A minibinder against a BTB domain-containing protein

The binder covered a largely helical, hydrophobic surface near the C-terminal end of the target sequence, with acidic residues at its edges and a tryptophan-bearing loop at one end. The target was a BTB domain-containing protein from Mesangiospermae, possibly just one domain of it.

Target sequence: VYLGEQYVNSSTLSDVTFLVEGKRFYAHRIALLASSDAFRAMFDGGYREKDARDIEIPNIRWDVFELMMRFIYTGSVEVTNELAQDLLRAADQYLLEGLKRLCEYTIAQDVNLDNVSDMYDLSEAFHAMSLRHTCVLFILEQFDKICTRPGWVS

Starting binder: MVDMLIAALEFLYRKVRRAARREGATRESRLQMRILRIAIRLGESYLRGDSRRVDRYIEELKRRVEGLDPEKSGELKKFIENVIQYIEKLQAQ

Binder helix 1 lay along the target from Val116 and Tyr120 to Leu140 and Phe143, while helix 4 covered Leu140, Phe143, Asp144, Cys147 and Trp152. All structures and outcomes here were computed, and no affinity was measured. Each mutant was made from, and compared with, the best design so far, called the incumbent.

1. F11Y improved predicted binding. On binder helix 1, Phe11 had packed against target His133, Val136, Leu137 and Leu140, and tyrosine kept the same partners. Binder Met4 also gained contact with target Cys135. The added hydroxyl showed no hydrogen bond, so the benefit may have come from a small shift in how the helix sat. This mutant became the incumbent.

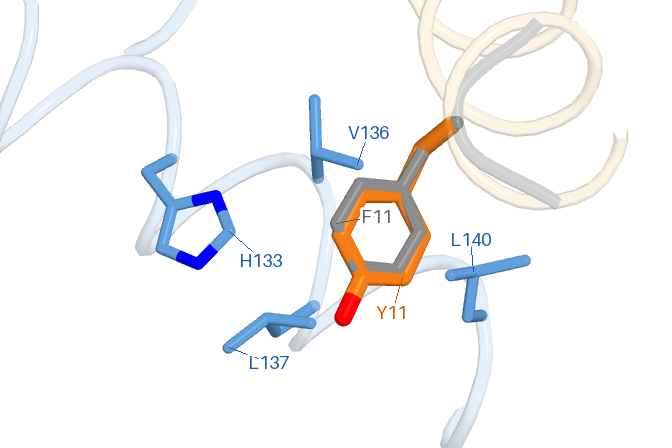
F11Y, with the old side chain in gray, the new one in orange, and target His133, Val136, Leu137 and Leu140 in blue. Each close-up shows one of several predicted models, with close polar atoms joined by dashes; a bond that most other predictions lack is treated as absent in the text.

2. N82A sharply reduced predicted binding. Asn82, on binder helix 4, had rested against target Phe143 and Cys147. With alanine there, the model could not place the binder reliably. The loss of a polar side chain may have mattered, but there were no dependable new contacts to test that idea. The swap was dropped.

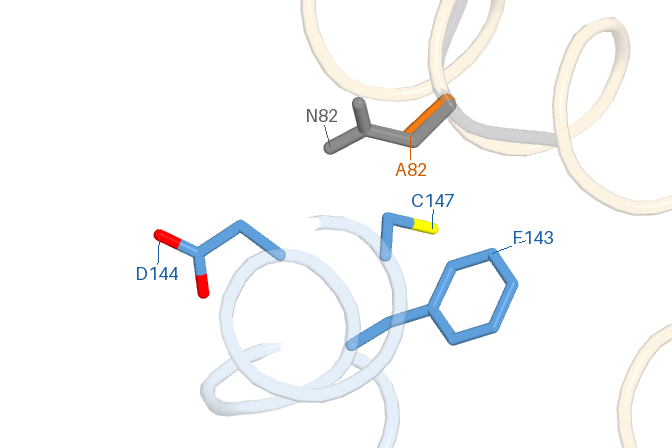
N82A, overlaid on the incumbent's pose, with target Phe143, Asp144 and Cys147.

3. M4I with N82W was computed to be strongly unfavorable. Binder Met4 had reached from helix 1 among target Val116, Ser117, Tyr120, Cys135 and Ile139, while binder Asn82 lay against Phe143 and Cys147. The mutant gave no trustworthy complex. Either isoleucine's branch near the backbone or tryptophan's bulk could have spoiled the fit, and neither swap was kept.

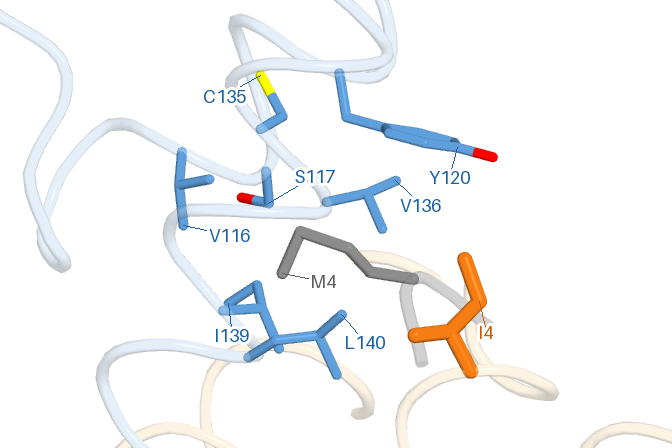
M4I among target residues including Val116, Ser117, Tyr120, Cys135 and Ile139.

4. K89Y made the design less likely to bind, by the model. Lys89, on binder helix 4, had only grazed target Cys147, whereas tyrosine packed against target Trp152. Pairing aromatic rings often helps, so the contacts did not explain the decline. The incumbent kept its lysine.

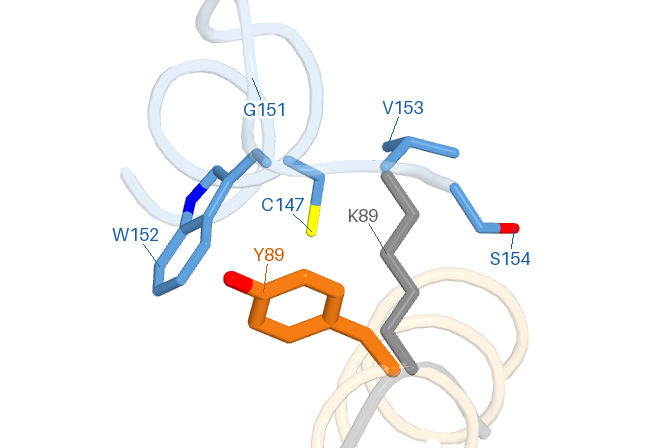
K89Y with target Cys147, Gly151, Trp152, Val153 and Ser154.

5. L90F with Q93D left predicted binding essentially unchanged. On binder helix 4, Leu90 had brushed target Val153, and phenylalanine lay against Trp152 instead. At the binder's tail, Gln93 had packed against Val153, but aspartate found no lasting partner. Binder Met1 also lost target Ile139. Gains and losses may have cancelled, and the incumbent stayed.

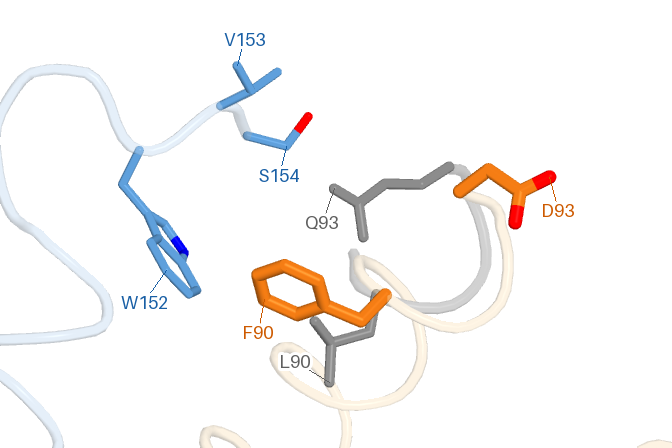
L90F and Q93D with target Trp152, Val153 and Ser154.

6. K89G reduced predicted binding. Glycine gave up the lysine's marginal contact with target Cys147. Elsewhere, binder Met4 lost target Cys135, and a salt bridge between binder Lys78 and target Asp144 disappeared. Glycine tends to loosen helices, which might explain these distant effects. Since tyrosine had also fared worse, the lysine's charge or flexible length may have been useful too. It was retained.

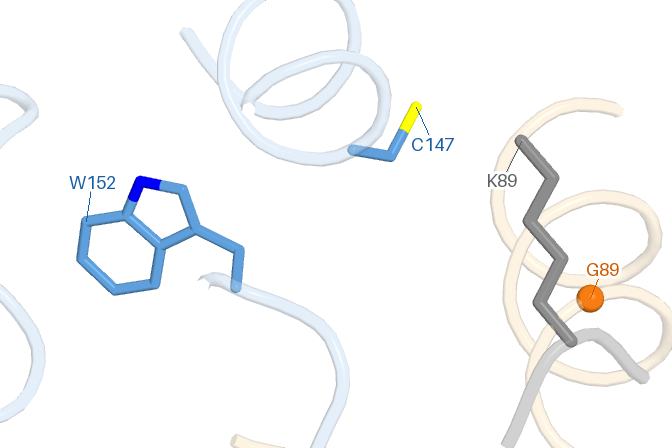
K89G with target Cys147 and Trp152.

7. A8V was computed to be highly unfavorable. Ala8, on binder helix 1, had sat against target Leu140, and valine reached Val136 and Ile139 as well. However, binder Met1 lost Ile139, and binder Met4 lost Val116 and Cys135. The larger, branched side chain probably acted as a wedge, adding local packing while displacing its neighbors. Alanine stayed.

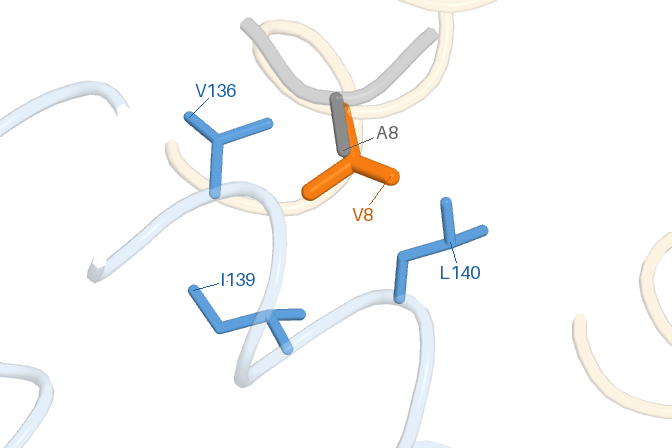
A8V with target Val136, Ile139 and Leu140.

8. L5F with L12Y greatly reduced predicted binding. These leucines of binder helix 1 had contacted target Phe143 and Leu140, respectively. With both replaced, the model found no convincing arrangement of the chains. Aromatic rings may have been too bulky for this face, though the effect could not be assigned to either swap. Both were discarded.

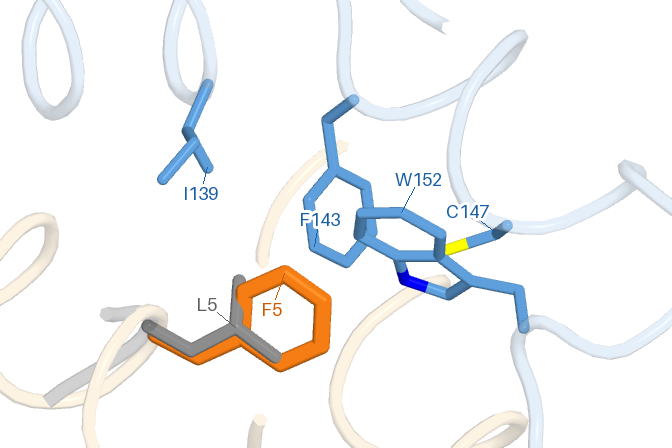
L5F with target Ile139, Phe143, Cys147 and Trp152.

9. A8K with L90K made binding far less likely, by the model. Binder Ala8 had packed against target Leu140, and binder Leu90 had lightly touched Val153, but the mutant's placement was too uncertain to read. A long, charged side chain in the hydrophobic space that had not suited valine was a plausible cause, although L90K could have contributed. The incumbent stood.

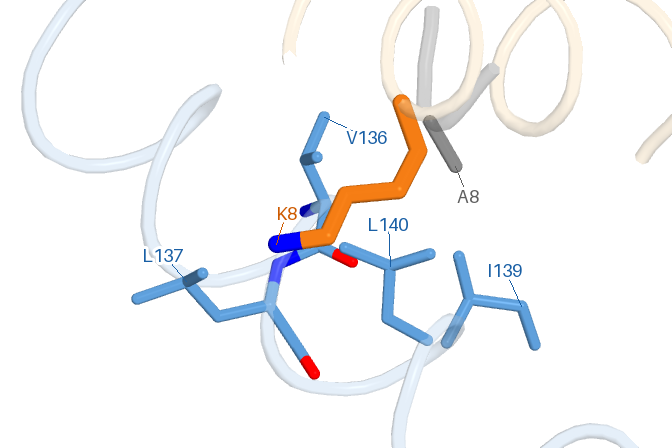
A8K, overlaid on the incumbent's pose, with target Val136, Leu137, Ile139 and Leu140.

10. D3R with Q85M improved predicted binding. On binder helix 1, Asp3 had lain against target Tyr120, close to the like charge of Asp121. Arginine formed a salt bridge with that aspartate. On helix 4, Gln85 had only skimmed target Cys147 and Trp152, whereas methionine packed against Cys147. Binder Met1 also gained a backbone hydrogen bond to target Ser117. Turning repulsion into attraction and adding nonpolar contact could each have helped, but their shares were not separated. Both swaps joined F11Y in the new incumbent.

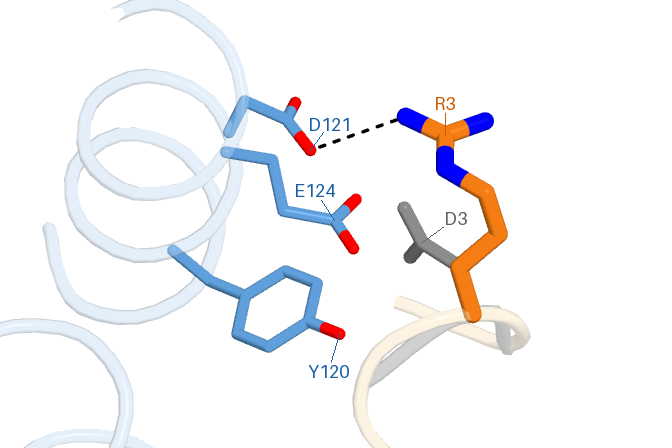
D3R with target Tyr120, Asp121 and Glu124.

11. M1F with M85V was strongly unfavorable in the computation. At the binder's N-terminus, phenylalanine kept methionine's contacts with target Ile139 and Ile146 and added Phe143 and Trp152, but the hydrogen bond to Ser117 was gone. Binder Val85 no longer reached target Cys147. Binder Met4 lost Cys135, and binder Lys89 lost its contact with Trp152. A repositioned terminus, the shorter valine or both may have been responsible, and neither swap was carried forward.

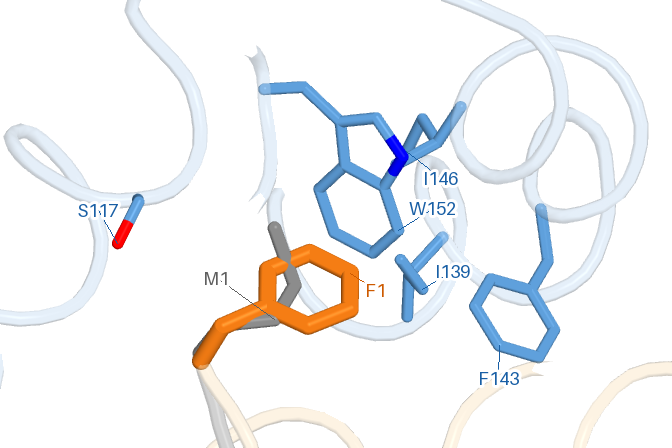
M1F with target Ser117, Ile139, Phe143, Ile146 and Trp152.

12. With M1R and L12V, predicted binding was much reduced. Binder Arg1 left methionine's partners, target Ser117, Ile139 and Ile146, to lie against Trp152 and hydrogen-bond to the Gly151 backbone. Binder Val12 still touched target Leu140. Binder Met4 traded Cys135 for Trp152 and binder Tyr86 gained Cys147, while Met85 and Lys89 lost Cys147 and Trp152, respectively. The pattern suggested that the charged side chain had avoided a hydrophobic site and shifted the interface, though L12V was not ruled out. The incumbent remained.

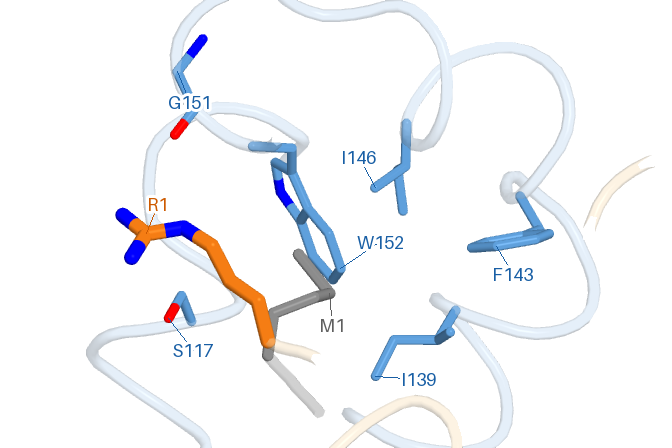
M1R with target Ser117, Ile139, Phe143, Ile146, Gly151 and Trp152.

13. M4S with F79N left the design much less likely to bind, by the model. Binder Ser4 retained only target Tyr120, and Asn79 on helix 4 kept target Phe143 but lost Leu140. Around them, binder Met1 moved from Ile139 to Trp152, Asn82 lost Phe143, Tyr86 replaced Met85 against Cys147, and Ala8 gained Ile139. Exchanging large hydrophobic side chains for smaller polar ones probably left the target's nonpolar surface poorly covered. The pair was dropped.

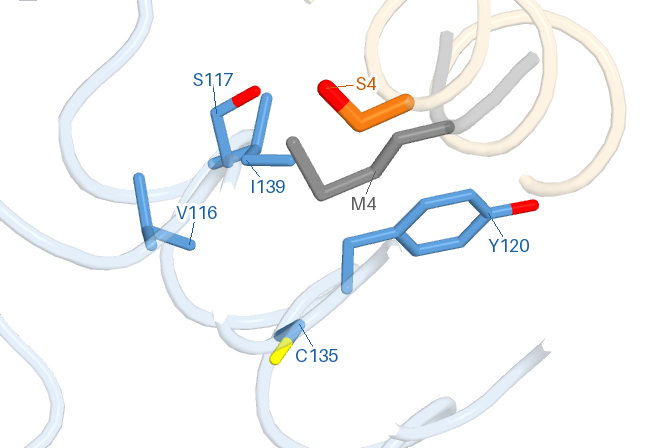
M4S with target Val116, Ser117, Tyr120, Cys135 and Ile139.

14. L90V was computed to be about neutral. The faint contact between binder Leu90 and target Val153 vanished, and binder Met1 lost target Ile139. Position 90 appeared to contribute little to the interface, and the incumbent was kept.

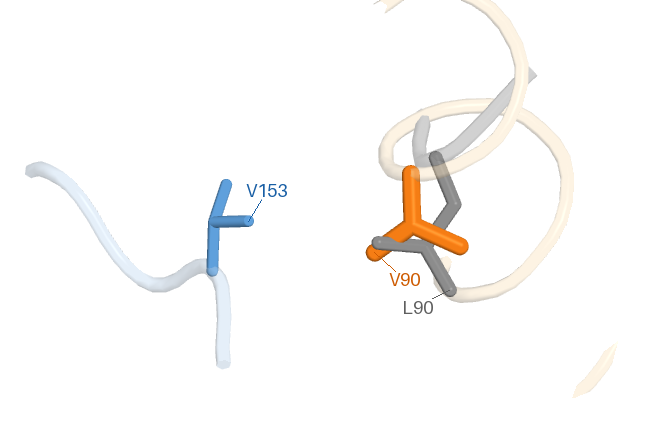
L90V with target Val153.

15. After M4L and N82S, predicted binding was roughly unchanged. Binder Leu4 occupied much the same site as methionine, losing target Ser117 and gaining Val136. Binder Ser82 held Phe143 but not Cys147, and binder Met1 gained Phe143. Leucine seemed an adequate hydrophobic substitute, and serine may have preserved a polarity that alanine lacked, although one swap could have offset the other. Neither was adopted.

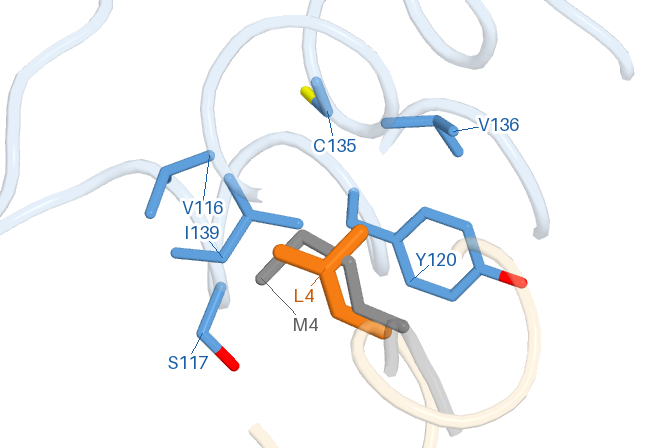
M4L with target Val116, Ser117, Tyr120, Cys135, Val136 and Ile139.

The best design overall was mutant 10, carrying F11Y, D3R and Q85M. Its predicted binding was greatly improved over the start, and its interface was modelled with confidence.

Final binder: MVRMLIAALEYLYRKVRRAARREGATRESRLQMRILRIAIRLGESYLRGDSRRVDRYIEELKRRVEGLDPEKSGELKKFIENVIMYIEKLQAQ

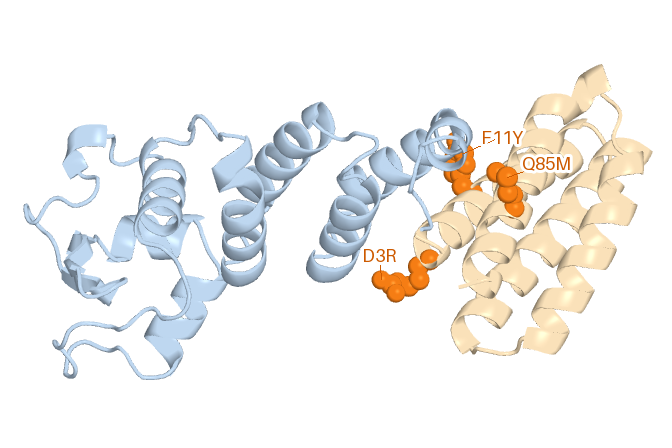
The whole final complex, with the target in pale blue, the binder in pale orange, and the side chains changed by D3R, F11Y and Q85M as orange spheres.

The predictions favored a binder whose helix 1 fitted closely over the target's hydrophobic surface. That meant methionine at position 1 against Ile139 and Ile146, methionine or perhaps leucine at 4 between Val116, Tyr120 and Ile139, a small alanine at 8 against Leu140, and tyrosine at 11 beside His133 and Leu137. Binder Leu5, Leu12, Phe79, Val83 and Tyr86 completed the cover of target Leu140 and Phe143, though none was tested alone. Around this core, the model preferred a modest polar residue at 82, lysine at 89 and, as a pair, arginine at 3 facing target Asp121 and methionine at 85 against target Cys147. Position 90 tolerated other hydrophobic residues.

The predictions argued against extra bulk at 8, alanine at 82, and glycine or tyrosine at 89. From paired swaps only, they also cautioned against aromatic or charged residues at 1, aromatic rings at 5 and 12, and small polar residues at 4 and 79. New contacts at a swapped position were a poor guide when they came at the cost of the packing around it.